# Reading a nanobody interface on Tsi6, one mutation at a time

Some binding sites offer one deep pocket and a clear instruction. This one does not. It joins a short loop of small, mostly nonpolar residues to helices that mix greasy side chains with polar and charged ones. A binder has to bury nonpolar surface against the loop without crowding it, and also find suitable partners for the polar groups further along.

The target is the Tsi6 domain-containing protein from Pseudomonas, where Tsi6 is known as an immunity protein that protects cells from a toxin. The binder is a nanobody, a single antibody domain that makes most of its contacts through three loops, CDR1, CDR2 and CDR3. The structures described here are models, and the verdict on whether each mutation strengthens, weakens or preserves binding is also a computation, not a measurement.

Target sequence: MKPTTPLGYVQKAIDITAQRNKACPAYPIYGMLLNQLDYVKAVFEGREQDKSKLHQLSIGAIASKDFEENDPELARALKDAYYVAIQSARGLKVQLPD

Starting binder sequence: QVQLQESGGGLVQPGGSLRLSCAASGSISSLLATGWYRQDPGKGRELVALINNNGITYYAGSVKGRFTISRDNAKNTVYLEMSSLKPEDTAVYYCNAWTLGTLMSYDQFWGQGTQVTVSS

Modelled complex:
Amino acid sequence: MKPTTPLGYVQKAIDITAQRNKACPAYPIYGMLLNQLDYVKAVFEGREQDKSKLHQLSIGAIASKDFEENDPELARALKDAYYVAIQSARGLKVQLPD
Amino acid sequence: QVQLQESGGGLVQPGGSLRLSCAASGSISSLLATGWYRQDPGKGRELVALINNNGITYYAGSVKGRFTISRDNAKNTVYLEMSSLKPEDTAVYYCNAWTLGTLMSYDQFWGQGTQVTVSS
């Protein structure tokens, strides 16, 4: 199911990452991804006013480096979440991923 | 910077046992998890086992029940006890460690690998 809002893409990435974390709680990368995604969600929901950390997100780079071959569903979701987050960080009108 | 030194690999008969060790040194105060990956020639590295800083463990399905990961915090060493070894366990085994970076990042470190060969 394809999200229709920027927040929807962030939530989709959270849901997939949480599934992976539940299956492998010892692997620290999932917790780190969830921390970053939860921060993005809080910004989009207006609960977090400090947007400066949107420029420090590593979720897109992690998707390409660590997951593109072995978990392409997670990789795509992380790249889509990064795409919407970085546009917001730059003050752009957020366009949805293709 | 974290340095990882593997040891304990070798040649063993099917059904045999080996104990791999991974000693960590350097900037180890922020270690989050340590574990073992293995690699067949021409393939990517496969996660075999992990232990995090809370003692929670993970095992790949192919090794569950046969391999045990443990940590000795006094020695900063993680062990992989491998029993009931099979020819398909033949691989180079790499120790891997995760450290806390800045708030929004992490670092990974790898050992140089140790060969495990299970002869049929």

Residues are numbered sequentially along each chain, so the binder's numbers may differ from those of standard antibody schemes.

In the starting model, the binder's CDR1 residues L32 and A33 rest on the target's P28. From CDR2, L50 touches A26 and Y27, N52 touches A26, I56 touches P25, and Y58 touches C24. CDR3 covers the most ground: W98 sits on Y27, P28 and I29, L103 lies against K53, and M104 meets Q36 and Y39, with a backbone hydrogen bond to Q36. Y106 reaches I29, M32 and I62. Each mutant below changes one residue of the running best, which at first is this starting design.

## The target's loop and the residues facing it

The first mutant carries Y to S at position 58, in CDR2. It scores above the starting design and becomes the running best. The binder's Y58 packs against the target's C24. S58 keeps that contact, adds A26, and forms a side-chain hydrogen bond to the backbone of A26. Elsewhere, the binder's Y106 now also touches D66. A small polar side chain probably suits this stretch of loop better than a bulky ring.

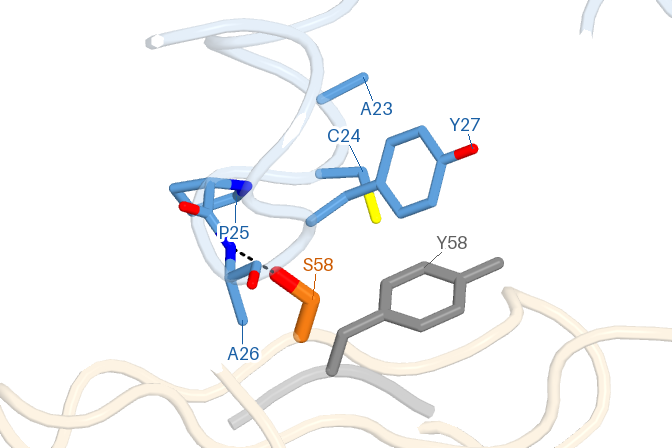
Y to S at position 58, with the old side chain in gray, the new one in orange, and the target's residues, including C24 and A26, in blue. Each close-up shows one of several predicted models, with close polar atoms joined by dashes; the text counts only contacts that most of the models share.

The next mutant takes S to G at position 105, in CDR3. It scores about level with the running best, which stays as it was. S105 only grazes the target's M32, and G105 does little more, brushing M32 and S58. With so little contact on either side of the change, there is probably not much here to lose.

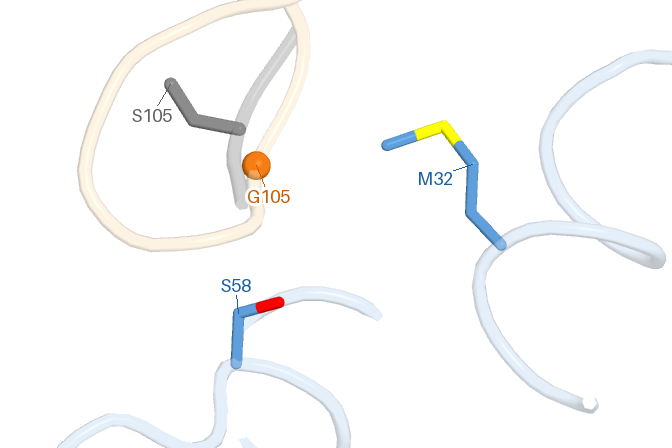
S to G at position 105, near the target's M32 and S58.

Back at position 58, the mutation is S to F. This mutant scores below the running best and is not carried forward. S58 touches C24 and A26 and hydrogen-bonds to the backbone of A26, whereas the model with F58 cannot settle on a reliable placement, so its contacts can't be read. The likely trouble is that phenylalanine is large and nonpolar, and its side chain cannot replace the hydrogen bond.

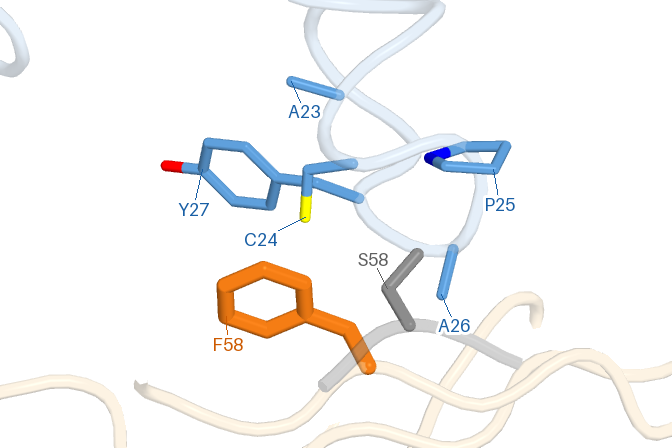
S to F at position 58, beside the target's C24, P25 and A26.

The following mutant has A to Q at position 33, in CDR1. It scores far below the running best, which is kept. A33 is a small residue resting on the target's P28. With Q33, the predicted complex loses its well-defined arrangement, so no new contacts can be trusted. A longer, polar side chain is probably a poor match for a spot where a small nonpolar one sits against proline.

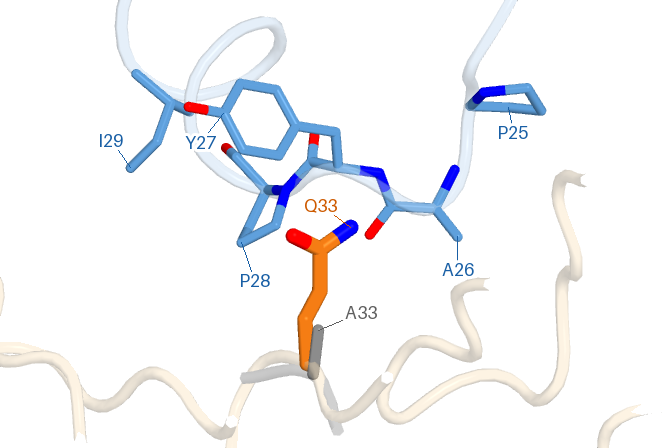
A to Q at position 33, with the variant laid onto the earlier design's pose, near the target's P28 and Y27.

Position 58 comes up again, now with S to G. The mutant scores far below the running best, so S58 remains. Glycine has no side chain to pack against C24 and A26 or to hydrogen-bond to the backbone of A26, and the model no longer gives a dependable binding arrangement. The loss of those side-chain interactions is a plausible cause, and it suggests that being small is not enough at this position.

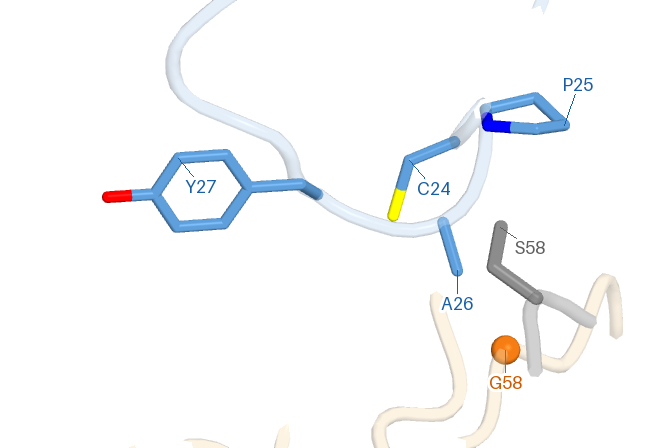
S to G at position 58, beside the target's C24, P25 and A26.

## CDR3 across the helices

The mutation now is W to I at position 98, near the start of CDR3. This mutant scores above the running best and replaces it. W98 covers the target's Y27, P28 and I29, while I98 keeps only Y27 and P28. The binder's S58 also gives up its packing on A26. Contact has shrunk, not grown, so the contacts alone leave the improvement unexplained.

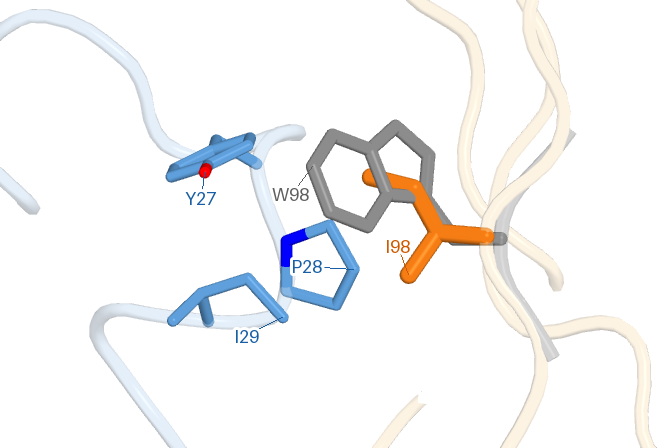
W to I at position 98, over the target's Y27, P28 and I29.

Further along CDR3, the next mutant has M to W at position 104. It scores above the running best and takes its place. In the model it starts from, M104 packs on the target's Q36, K53 and Q56, and its backbone hydrogen-bonds to S58. W104 keeps all of this and adds Y39 and L57. The larger aromatic side chain probably helps by covering more of the helix surface.

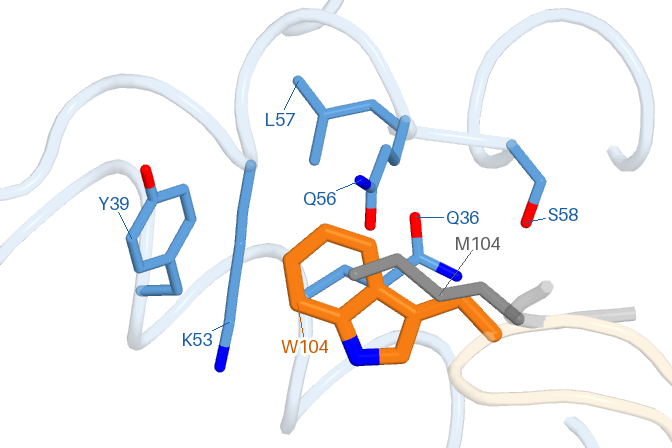
M to W at position 104, among the target's Q36, Y39, K53, Q56 and L57.

Next door, the mutation is L to E at position 103. The mutant scores above the running best and is carried forward. By this stage L103 does no more than skim the target's Q56. E103 instead forms a salt bridge with K53, a lysine that W104 also touches. Pairing a negative side chain with a positive one is the likely source of the gain.

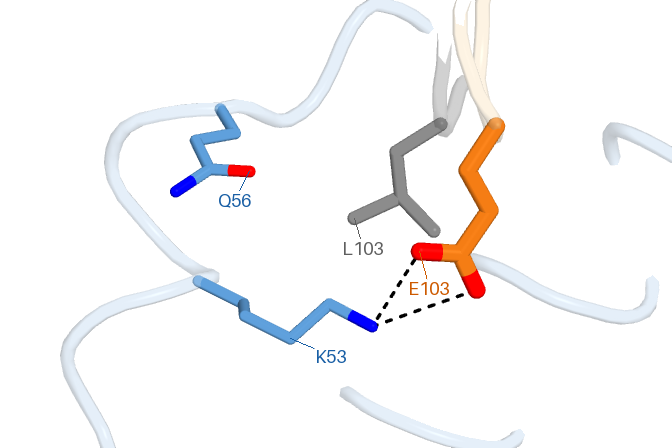
L to E at position 103, facing the target's K53 and Q56.

## The CDR2 edge, and CDR1 and CDR3 again

In CDR2, a mutant with I to V at position 56 scores about level with the running best, which is unchanged. I56 packs on the target's P25 and A26, and V56 packs on the same two residues. Both side chains are nonpolar and differ only modestly in size, which probably accounts for the similar result.

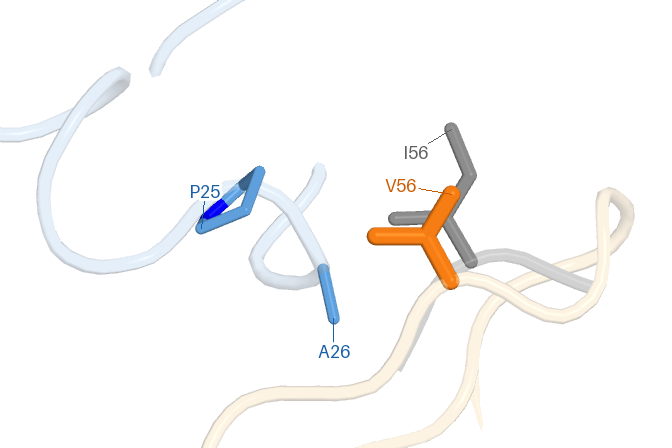
I to V at position 56, against the target's P25 and A26.

One residue along, the mutation is T to I at position 57. This mutant also scores about level, and T57 is retained. T57 lies at the fringe of the interface, lightly touching the target's P25 and A26, and I57 lightly touches A26 alone. A side chain with so slight a role can probably become more nonpolar without much consequence.

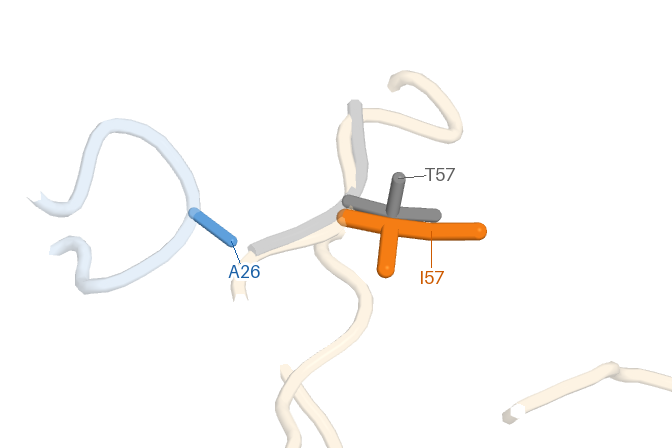
T to I at position 57, near the target's A26.

CDR1 returns with A to L at position 33. The mutant scores far below the running best, and A33 stays. The alanine rests on the target's P28, but L33 holds no lasting contact with the target at all, and the binder's I98 loses its packing on Y27. Leucine is nonpolar, as alanine is, so size is the likelier problem here.

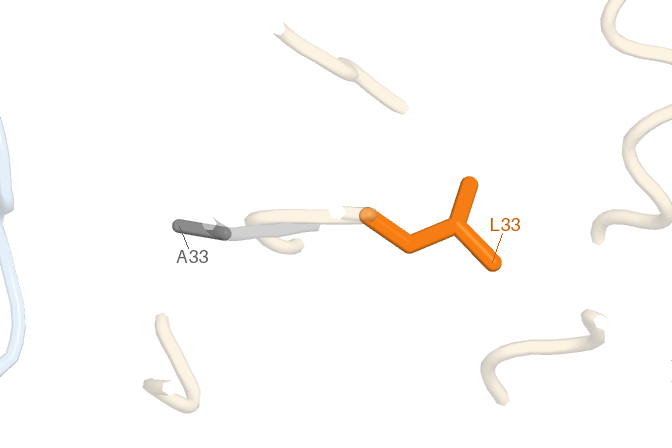
A to L at position 33, with the old binder laid onto the new pose, where no target residue lies close enough to be drawn.

At position 105, the mutation is now S to R. The mutant scores about level with the running best, which does not change. S105 scarcely meets the target's M32, whereas R105 packs on S58 and its side chain hydrogen-bonds to the backbone of Q56. These are real additions in the model, yet they bring no predicted benefit, and the contacts do not show why.

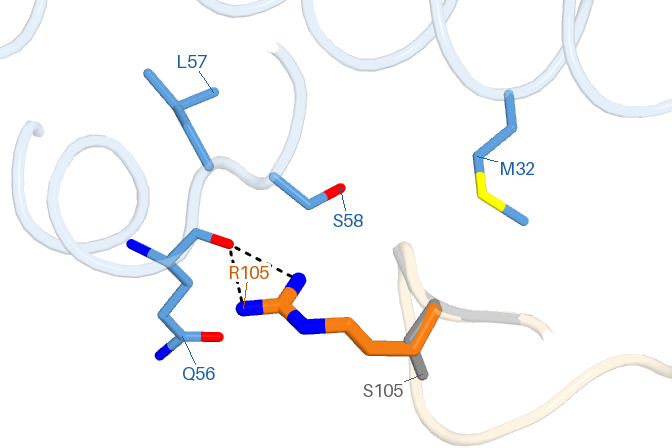
S to R at position 105, near the target's Q56, L57 and S58.

The next mutant carries N to L at position 52, in CDR2. It scores below the running best and is set aside. N52 packs on the target's A26. L52 keeps that contact and adds P28, and the binder's S58 regains packing on A26. By contacts alone this would look like an improvement, so the lower score has no visible explanation in them.

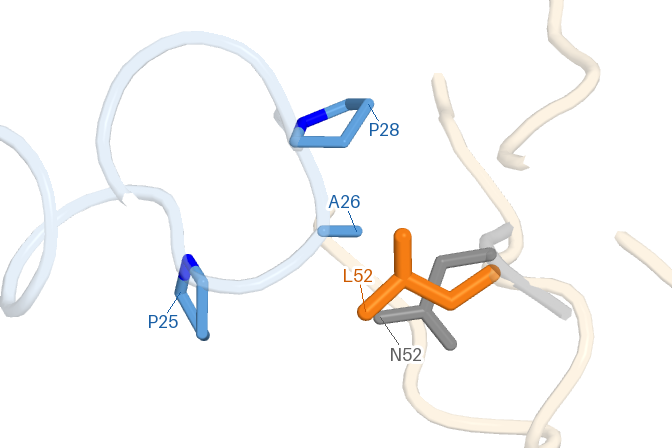
N to L at position 52, beside the target's A26 and P28.

## From the helix residues back to the loop

Near the end of CDR3, the mutation is Y to T at position 106. The mutant scores below the running best, so the tyrosine is kept. Y106 packs on the target's I29, M32, I62 and D66 and hydrogen-bonds to D66. T106 still reaches I29 and M32, but its contacts with I62 and D66 are gone. The smaller side chain probably gives up too much of this surface.

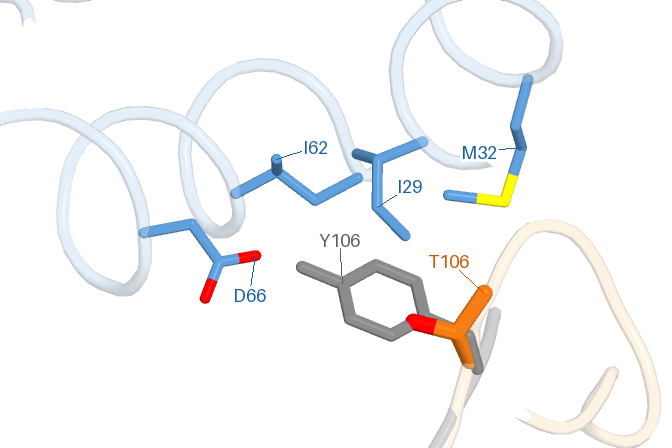
Y to T at position 106, among the target's I29, M32, I62 and D66.

In CDR1, a mutant with L to P at position 32 scores below the running best, and L32 remains. The leucine packs on the target's P28, and so does the proline that replaces it. Since the listed contact is the same before and after, it offers no reason for the drop.

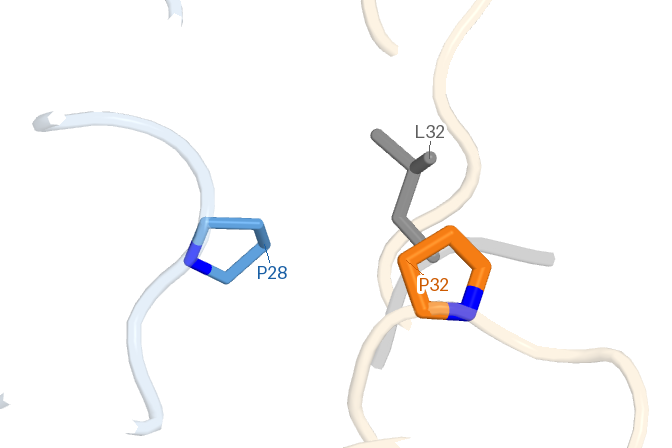
L to P at position 32, against the target's P28.

Position 106 is changed once more, this time from Y to R. The mutant scores below the running best, which holds its place. R106 exchanges the tyrosine's hydrogen bond to the target's D66 for a salt bridge with the same residue. It still packs on I29 and M32 but no longer on I62. The new charge pairing apparently does not make up for the lost aromatic side chain.

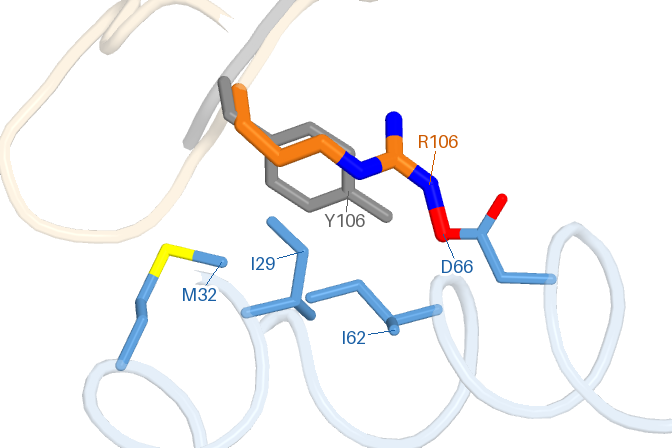
Y to R at position 106, near the target's I29, M32, I62 and D66.

In CDR2, the mutation is L to D at position 50. This mutant scores below the running best, and the leucine stays. L50 packs on the target's A26 and Y27. D50 touches both as well, and its side chain hydrogen-bonds to the backbone of Y27, while the binder's I98 picks up contact with I29. The cost may lie in placing a negative charge where a nonpolar side chain had been packed.

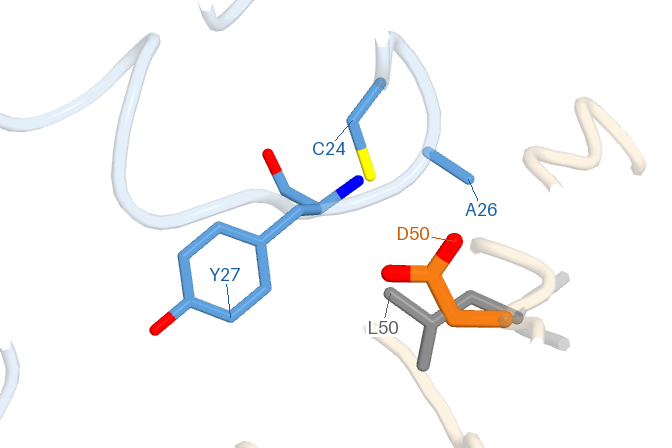
L to D at position 50, beside the target's A26 and Y27.

At position 98, the mutation is I to N. The mutant scores far below the running best, so I98 is kept. The isoleucine packs on the target's Y27 and P28. N98 loses Y27 and makes only faint contact with P28 and I29. A polar side chain is probably a poor substitute on this largely nonpolar surface.

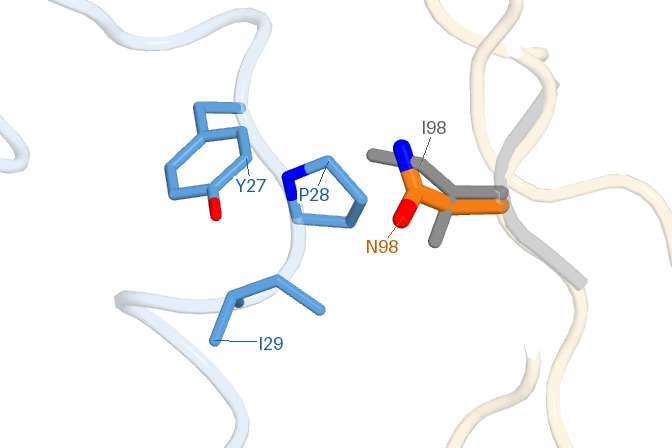
I to N at position 98, over the target's Y27, P28 and I29.

Position 52 is now changed from N to Y. This mutant scores far below the running best, which is unchanged. N52 packs on the target's A26, but with Y52 the model offers no trustworthy view of how the two proteins would fit together. Tyrosine is much larger than asparagine, and its bulk may be hard to accommodate so close to the loop.

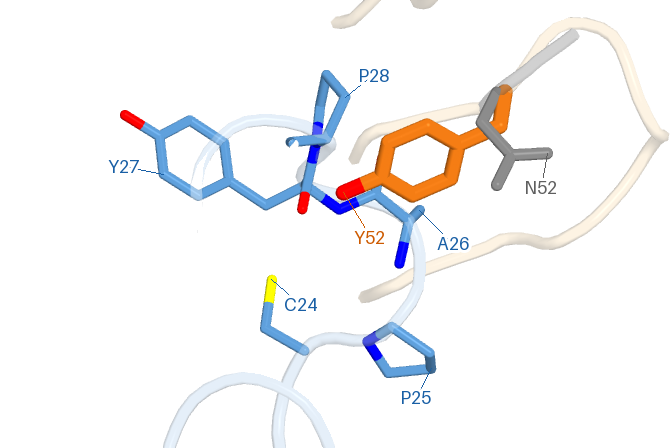
N to Y at position 52, with the variant laid onto the earlier design's pose, near the target's A26, P25 and P28.

## The finished interface

The overall best is the design that carries S58, I98, W104 and E103 together. It scores far above the starting design, and its interface is modelled with confidence.

Final binder sequence: QVQLQESGGGLVQPGGSLRLSCAASGSISSLLATGWYRQDPGKGRELVALINNNGITSYAGSVKGRFTISRDNAKNTVYLEMSSLKPEDTAVYYCNAITLGTEWSYDQFWGQGTQVTVSS

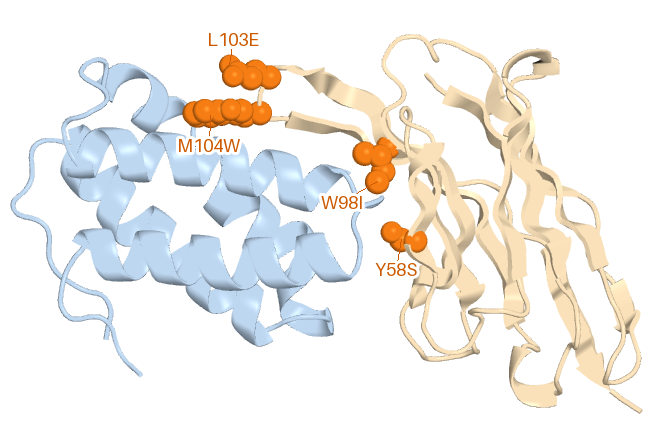
The whole final complex, with the target in pale blue, the binder in pale orange, and the side chains that differ from the start shown as orange spheres.

## What this target wants from a binder

Against the target's loop, from C24 to Y27, and the neighboring P28, the predictions favor modest, well-matched side chains. Position 58 does best with serine, which is small and can hydrogen-bond to the backbone of A26. Tyrosine and phenylalanine score below it, and glycine far below. Position 33 favors alanine, since both larger replacements, one polar and one nonpolar, score far below. Position 98 favors isoleucine over the larger tryptophan, and strongly over the polar asparagine.

Leucine is preferred at position 50, where aspartate scores lower despite gaining a hydrogen bond. It is also preferred at position 32, although only proline was tried there and the contacts do not reveal its fault. Position 52 favors asparagine. Leucine scores below it and tyrosine far below, so extra contact with the loop is no guarantee of a better prediction.

Along the helices, the predictions favor side chains that answer the target's mixed chemistry. A large aromatic residue at position 104 spreads across Q36, Y39, K53, Q56 and L57. An acid at position 103 pairs with K53. Tyrosine at position 106 combines packing on I29, M32 and I62 with a hydrogen bond to D66, and neither a smaller polar residue nor a positively charged one matches it.

Other positions look more forgiving. Isoleucine and valine are about equal at position 56, as are threonine and isoleucine at 57, and position 105 accepts serine, glycine or arginine with little predicted change. Such positions may leave room to adjust other properties of the binder.

The things to avoid, as far as these predictions go, are bulk at positions 33, 52 and 58, polar or charged replacements at 98 and 50, and the loss of the aromatic side chain at 106. It is also unwise to judge a mutation by its contacts alone. Isoleucine at 98 touches less than tryptophan and scores higher, while arginine at 105 touches more than serine and gains nothing.